# Designing a nanobody against LptB

The target is LptB, the lipopolysaccharide export system ATP-binding protein.

Target sequence: MTEAALETRHLAVSFGGVRATRDVSFSVAPKELVAIIGPNGAGKSTLLNLITGVLKPDSGQVLTAGKDITGWKPHHIVRAGIGRKFQVPSTFDDLSVRENIEVSVNGPGAARGGGMNVDTVLERVGLTAKADTLACNLSHGHRQWLEIGMVLALRPRVLLLDEPTAGMTPEETARTAEIARDVAQVCSVVAIEHDMSFVRALNCRTVVLHQGALLRDSDFQTISEDEEVRDIYLGRQT

Starting nanobody, numbered sequentially: QVQLQESGGGLVQAGGSLRLSCAASGSVFDILKMGWYRQAPGKQREFVAISFVSIIKEAGSVKGRFTISRDNAKNTVYLQMNSLEPEDTAVYYCNVNTMFGEYWGQGTQVTVSA

In silico complex, binder last:
Amino acid sequence: MTEAALETRHLAVSFGGVRATRDVSFSVAPKELVAIIGPNGAGKSTLLNLITGVLKPDSGQVLTAGKDITGWKPHHIVRAGIGRKFQVPSTFDDLSVRENIEVSVNGPGAARGGGMNVDTVLERVGLTAKADTLACNLSHGHRQWLEIGMVLALRPRVLLLDEPTAGMTPEETARTAEIARDVAQVCSVVAIEHDMSFVRALNCRTVVLHQGALLRDSDFQTISEDEEVRDIYLGRQT
Amino acid sequence: QVQLQESGGGLVQAGGSLRLSCAASGSVFDILKMGWYRQAPGKQREFVAISFVSIIKEAGSVKGRFTISRDNAKNTVYLQMNSLEPEDTAVYYCNVNTMFGEYWGQGTQVTVSA
Repeated sequence: MTEAALETRHLAVSFGGVRATRDVSFSVAPKELVAIIGPNGAGKSTLLNLITGVLKPDSGQVLTAGKDITGWKPHHIVRAGIGRKFQVPSTFDDLSVRENIEVSVNGPGAARGGGMNVDTVLERVGLTAKADTLACNLSHGHRQWLEIGMVLALRPRVLLLDEPTAGMTPEETARTAEIARDVAQVCSVVAIEHDMSFVRALNCRTVVLHQGALLRDSDFQTISEDEEVRDIYLGRQT
Repeated sequence: QVQLQESGGGLVQAGGSLRLSCAASGSVFDILKMGWYRQAPGKQREFVAISFVSIIKEAGSVKGRFTISRDNAKNTVYLQMNSLEPEDTAVYYCNVNTMFGEYWGQGTQVTVSA
């Protein structure tokens, strides 16, 4: 039996009596693509922060490949193979696309004996033709793909995408879904989103959060037809 | 938390030299970028020089006069400033990035008199 690339066990956290995460248990297989969705306030950001070590849980565990990483500092979690986009800045504006990826490949966060080949990363995120372009000159969509590439360059076991299609056109959203599926061939991908056009384009296992708890865990088609999920989303999104 | 301690600023005659240093302390794990920016009175903050592990970039206006270097064992970055001109007068800021955040020093004044 293959160990899960990412697993939470009875994960819980409260702030001032509000249970932001309420006993969340789920697992992600190696090289599996999973979407985590829910309306605003469903607990998506809190769950991401618990997995990445930004928040410490009140109880429960986070594991990667059988290793308990609960309560580890974020840099240790990245080195253990849980990749998240860079934070402020997400990219280095004065470096080229290639140079941004080189920073990740040669950086201290690269997992499992070093980073991925730079040209391989460029190809997987569709930026080979833009390799010598400064990051500050990229379109919004190309910048998002560069952000994905910088995390992929770390050779993570699990790549976490936090609303990767914000501000994208439908064509860019569809292309981003293709990138996510291609990346899933080399590591597990967990995409956290509320944009249903992207989630539909991914067409993958979909986990629904509501009020800090797991409501559903099924294929996208089943989720899209679920009346309770539809009520929660349509009442807040339409 | 990363704390930055800058030193080496001061008053110097045109043509002179100064060496700035900036030591990072606290949660200094996994530093990606160390660099220098400057801000003259009434102007926007501008890039001077940055150092990544394998990449050094210097602004065109200081090329050949300023040299950035770092001592990774001490988490310290240096800016050697030679052939200083009055136009180099500014507050010089140390800047550090980790994967998880960006940090700025309080700045050190460099004044170049004619």

However plausible they look, all structures and binding effects here are computed, not measured.

## CDR3 and its neighboring loops

Problem: Should we worry that Met99Lys and Phe100Leu might wreck binding?

Solution: Yes, predicted binding falls sharply, with no reliable pose. In the baseline, our starting design, Met99 touches target Val78, Phe86 and Leu154, and Phe100 touches target Pro74, His75 and Val78. Adding a charge and removing a ring probably suits this largely nonpolar patch poorly.

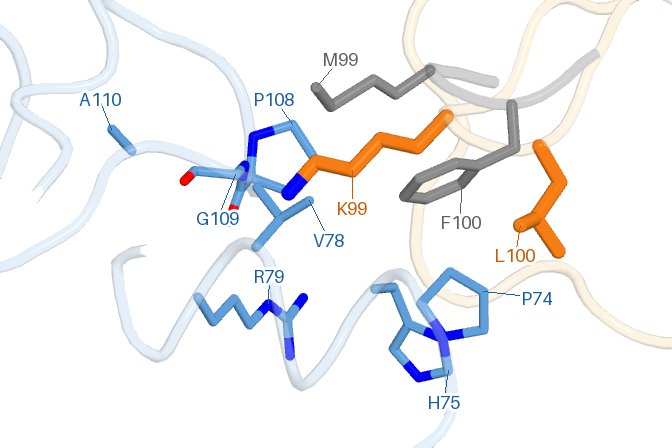
Met99Lys and Phe100Leu laid onto the baseline pose near target Pro74, His75 and Val78, with old side chains gray, new ones orange and target residues blue. In every panel, a dashed line is a polar contact in that particular model; only those that persist from model to model count as bonds in the text.

Problem: Do Phe29Thr and Phe100Ile weaken or strengthen binding?

Solution: They are predicted to weaken it. Thr29 trades packing against target His75 for a backbone hydrogen bond to Arg79, while Ile100 reaches only Pro74. Both rings leave His75, which may explain the loss.

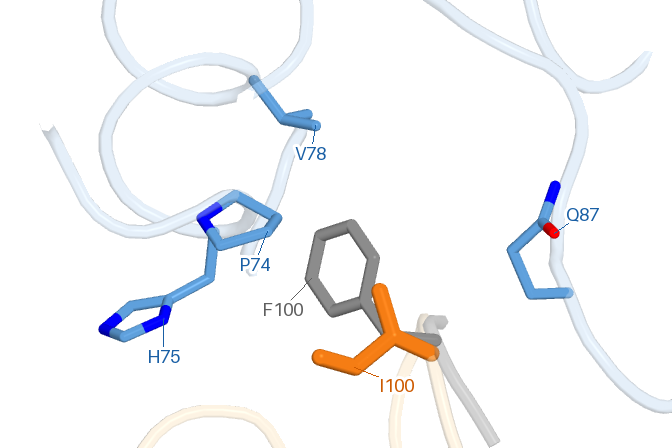
Phe100Ile beside target Pro74, His75 and Val78.

Problem: Can Phe29Ser, Val53Thr, Asn97Arg and Glu102Asn out-bind the baseline?

Solution: No, the variant is predicted to fall far short. The replaced residues include Phe29 against target His75, Asn97 against Phe92, and Glu102, whose backbone bonds to Val88. Without a dependable pose, the cause stays unclear.

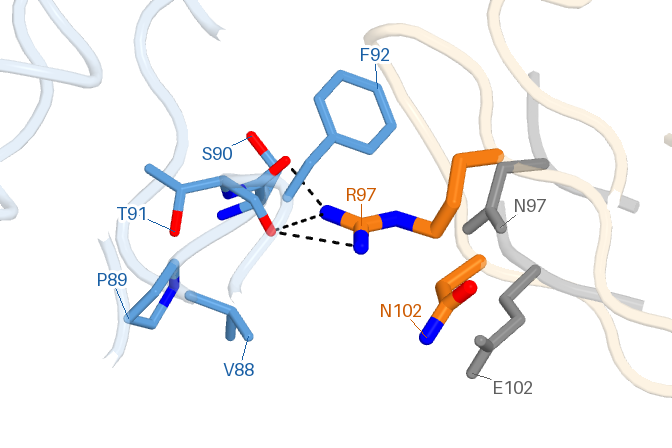
Asn97Arg and Glu102Asn near target Val88 and Phe92.

Problem: True or false: Val53Asn, Ile55Ser, Phe100Trp and Gly101Asn boost affinity.

Solution: False; predicted affinity drops. Trp100 keeps the old ring's contacts and Asn53 bonds to the backbone of target Glu102. However, Ser55 lets go of target Leu95 and Glu99, and binder Phe52 leaves Phe92 and Leu95. Lost packing may outweigh the gains.

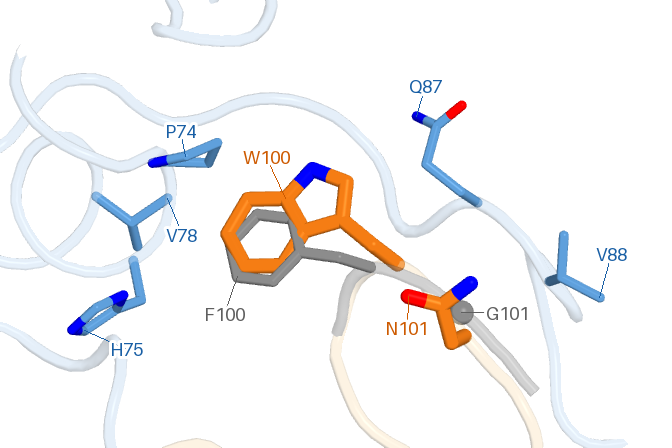
Phe100Trp and Gly101Asn near target His75, Gln87 and Val88.

Problem: Should we fear that Phe29Tyr, Phe52Ala, Asn97Lys and Met99Leu will hurt binding?

Solution: No, they are expected to enhance it, and this variant becomes the baseline. Tyr29 keeps a ring on target His75. Lys97 still packs against Phe92 and adds a hydrogen bond to the Thr91 backbone. Ala52 and Leu99 make only faint contact, but binder Leu32 gains target Phe92 and Val53 gains Val103, perhaps using room that Phe52 vacates.

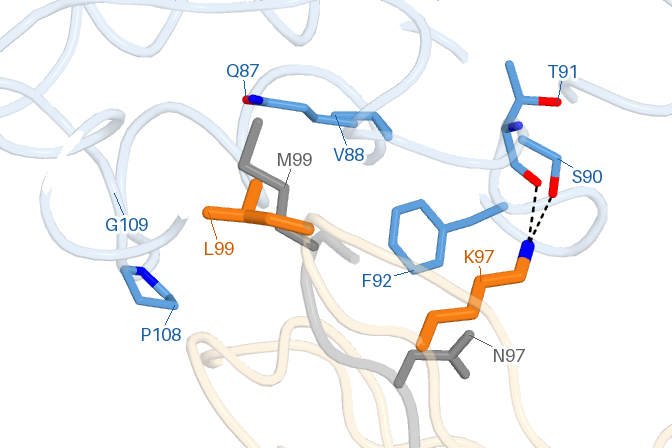
Met99Leu and Asn97Lys near target Gln87, Thr91 and Phe92.

## Around target His75 and Arg79

Problem: Do Asp30Tyr, Lys97Val, Leu99Gln and Phe100Leu strengthen or weaken binding?

Solution: Modelled binding weakens. Tyr30 packs against target Arg79 but cannot replace aspartate's salt bridge. Val97 loses the bond to Thr91, Gln99 only grazes the surface, and Leu100 keeps just Pro74. Any of the losses could contribute.

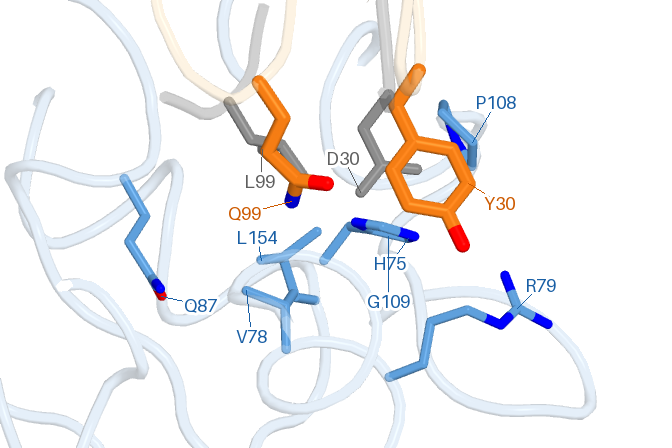
Asp30Tyr and Leu99Gln near target Val78, Arg79 and Pro108.

Problem: Can Asp30Asn, Leu32Glu, Val53Glu and Phe100Trp beat the baseline?

Solution: No, predicted binding is much poorer, and no trustworthy pose emerges. Asn30 removes the charge paired with target Arg79. Leu32 and Val53 both pack against target Val103 in the baseline, so glutamates there probably face the cost of burying charge.

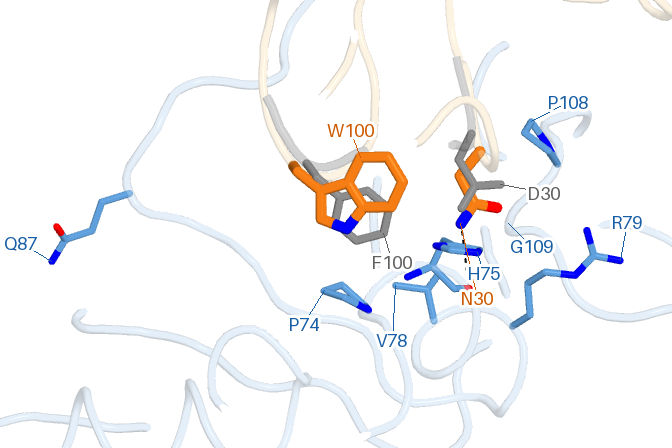
Phe100Trp and Asp30Asn near target His75 and Arg79.

Problem: True or false: Asp30Leu and Phe100Asn raise affinity.

Solution: False; computed affinity falls steeply. Leu30 keeps target Pro108 but loses the Arg79 salt bridge, and Asn100 merely brushes His75. The pair apparently removes both an electrostatic anchor and a nonpolar one.

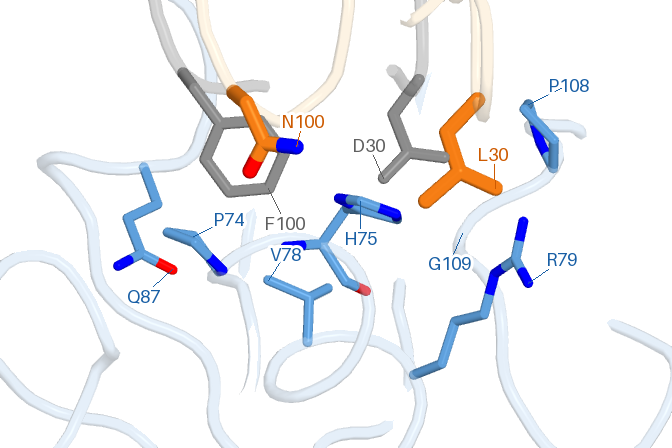
Phe100Asn and Asp30Leu near target His75, Arg79 and Pro108.

## The target's Val103 and Phe86 patches

Problem: Should we worry about Tyr29Gln, Lys33Arg, Val53Gly and Ile55Leu?

Solution: Yes, binding is predicted to worsen greatly. Gln29 and Arg33 keep their predecessors' partners, target His75 and Phe92. Gly53, with no side chain, abandons Val103, Asn106 and Gly107, and Leu55 loosens from Glu99. That points tentatively to lost CDR2 packing.

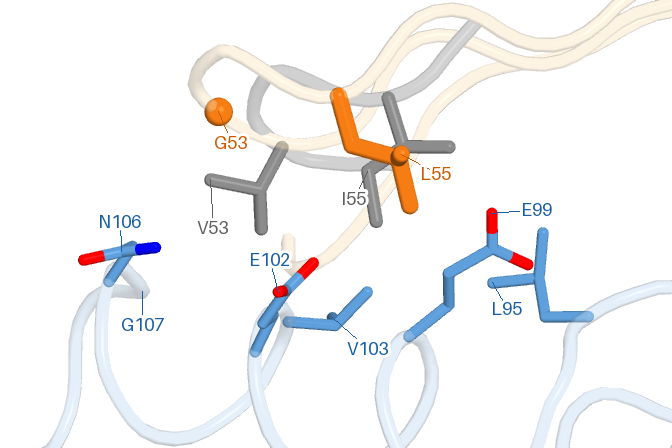
Ile55Leu and Val53Gly near target Glu99, Val103 and Asn106.

Problem: Do Tyr29Ser, Ile55Tyr, Leu99Trp and Phe100Ser weaken or strengthen binding?

Solution: They weaken it greatly in the prediction, leaving the pose uncertain. The serines remove both rings that lie against target His75, while the bulky Tyr55 and Trp99 may crowd their sites.

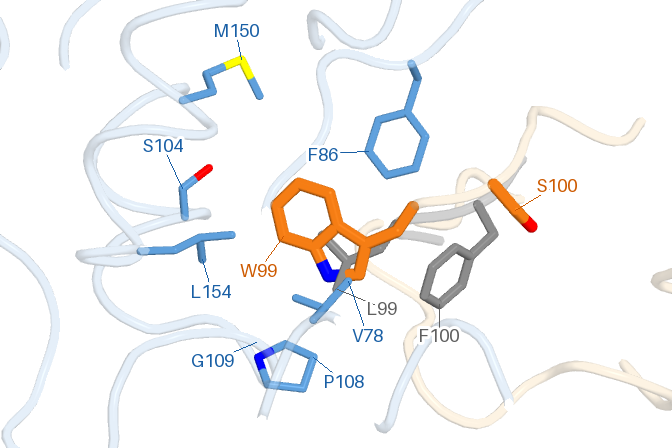
Leu99Trp and Phe100Ser near target Val78, Phe86 and Leu154.

Problem: Can Leu99Gln with Gly101Ala out-bind the baseline?

Solution: Yes, the model says it can, and both mutations carry forward. Where Leu99 scarcely touched, Gln99 packs against target Val78 and Phe86, hydrogen-bonds to the Arg84 backbone and pairs backbones with Gln87. Glutamine offers both a nonpolar stem and a polar tip. Ala101 makes no steady contact but may stiffen the loop. Gln99 sat loosely in its earlier trial, so its fit seems to depend on its neighbors.

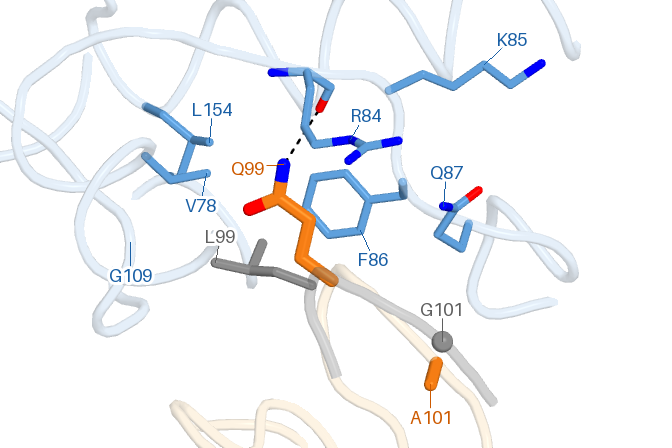
Leu99Gln and Gly101Ala near target Arg84, Phe86 and Gln87.

Problem: True or false: Tyr29Arg, Leu32Val, Val53Pro and Gln99Met improve affinity.

Solution: False; expected affinity plunges. Arg29 brings positive charge near target Arg79, likely causing repulsion. The shorter Val32 loses Phe92 and Val103, and Pro53 keeps only Asn106. Met99 packs well but cannot bond to the Arg84 backbone.

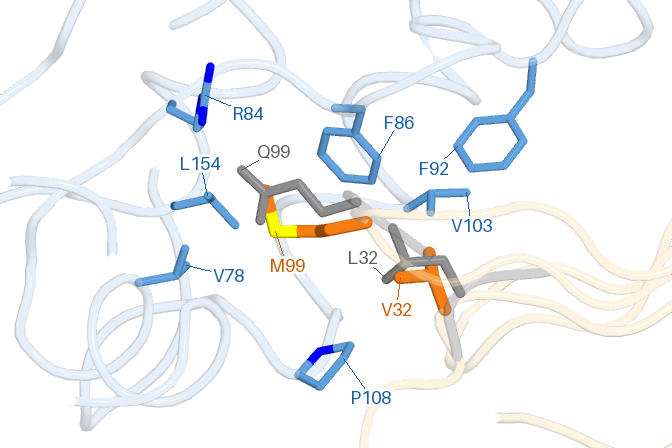
Gln99Met and Leu32Val near target Arg84, Phe86 and Val103.

## Around target Phe92 and Asn106

Problem: Should we be concerned about Leu32Ala, Ala52Val, Val53Met and Phe100Gly?

Solution: Yes, predicted binding suffers badly and the pose shifts. Val52 gains packing against target Phe92, Leu95 and Val103, but Ala32 keeps only Phe92, Met53 moves to Pro108, and Gly100 gives up the His75 patch. Binder Asp30 also loses its salt bridge, suggesting that removing large anchors unsettles their neighbors.

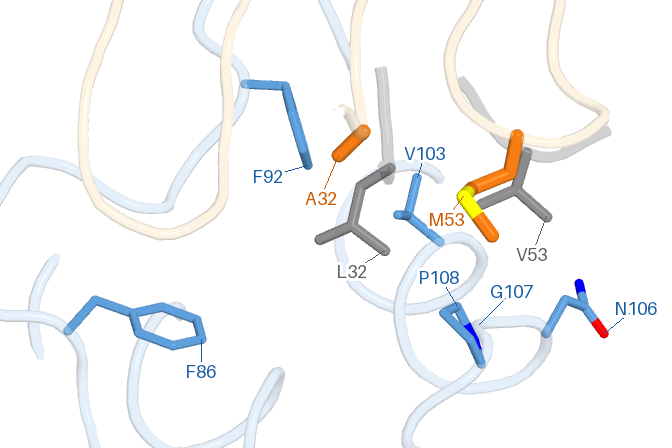
Leu32Ala and Val53Met near target Phe92, Val103 and Pro108.

Problem: Do Lys33Leu and Val53Thr weaken or strengthen binding?

Solution: They are predicted to strengthen it, giving a new baseline. Lys33 packed only against target Phe92, whereas Leu33 also reaches Leu95 and Val103, a nonpolar cluster that plausibly prefers an uncharged partner. Thr53 keeps only Asn106, to which binder Ser54 now hydrogen-bonds. Neither mutation is tested alone, so the credit is shared.

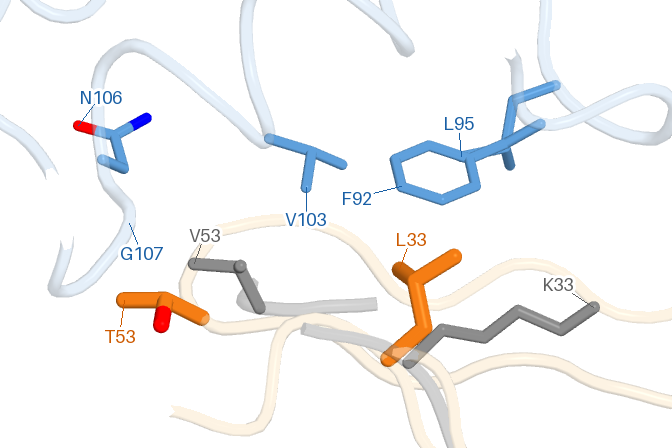
Lys33Leu and Val53Thr near target Phe92, Leu95, Val103 and Asn106.

## The whole interface

The best design carries Phe29Tyr, Lys33Leu, Phe52Ala, Val53Thr, Asn97Lys, Met99Gln and Gly101Ala. It is predicted to bind far better than the start, with a confidently modelled interface.

Final sequence: QVQLQESGGGLVQAGGSLRLSCAASGSVYDILLMGWYRQAPGKQREFVAISATSIIKEAGSVKGRFTISRDNAKNTVYLQMNSLEPEDTAVYYCNVKTQFAEYWGQGTQVTVSA

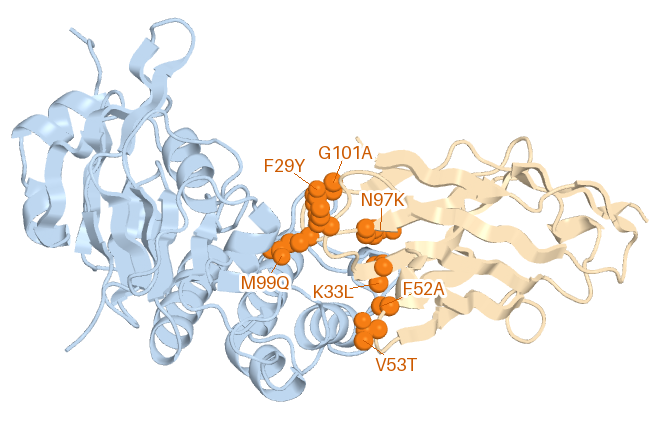
The final complex, with the target pale blue, the binder pale orange and changed side chains as orange spheres.

Because mutations come in groups, preferences at single positions are inferences. The predictions favor aromatic rings at binder positions 29 and 100 against target His75, especially Phe100, and an aspartate at 30 to pair with Arg79. They favor leucines at 32 and 33 over the target's Phe86, Phe92, Leu95 and Val103, alongside a small residue at 52. Gln99 suits the spot where packing and backbone hydrogen bonds meet, and Lys97 lies against target Pro89 and Phe92. In CDR2, they favor valine or threonine at 53 by target Asn106, with Ile55 and Lys57 against Glu99.

The predictions argue against shrinking residues 32 or 100, giving up the Arg79 salt bridge, placing positive charge at 29, and introducing charges at 32, 53 or 99.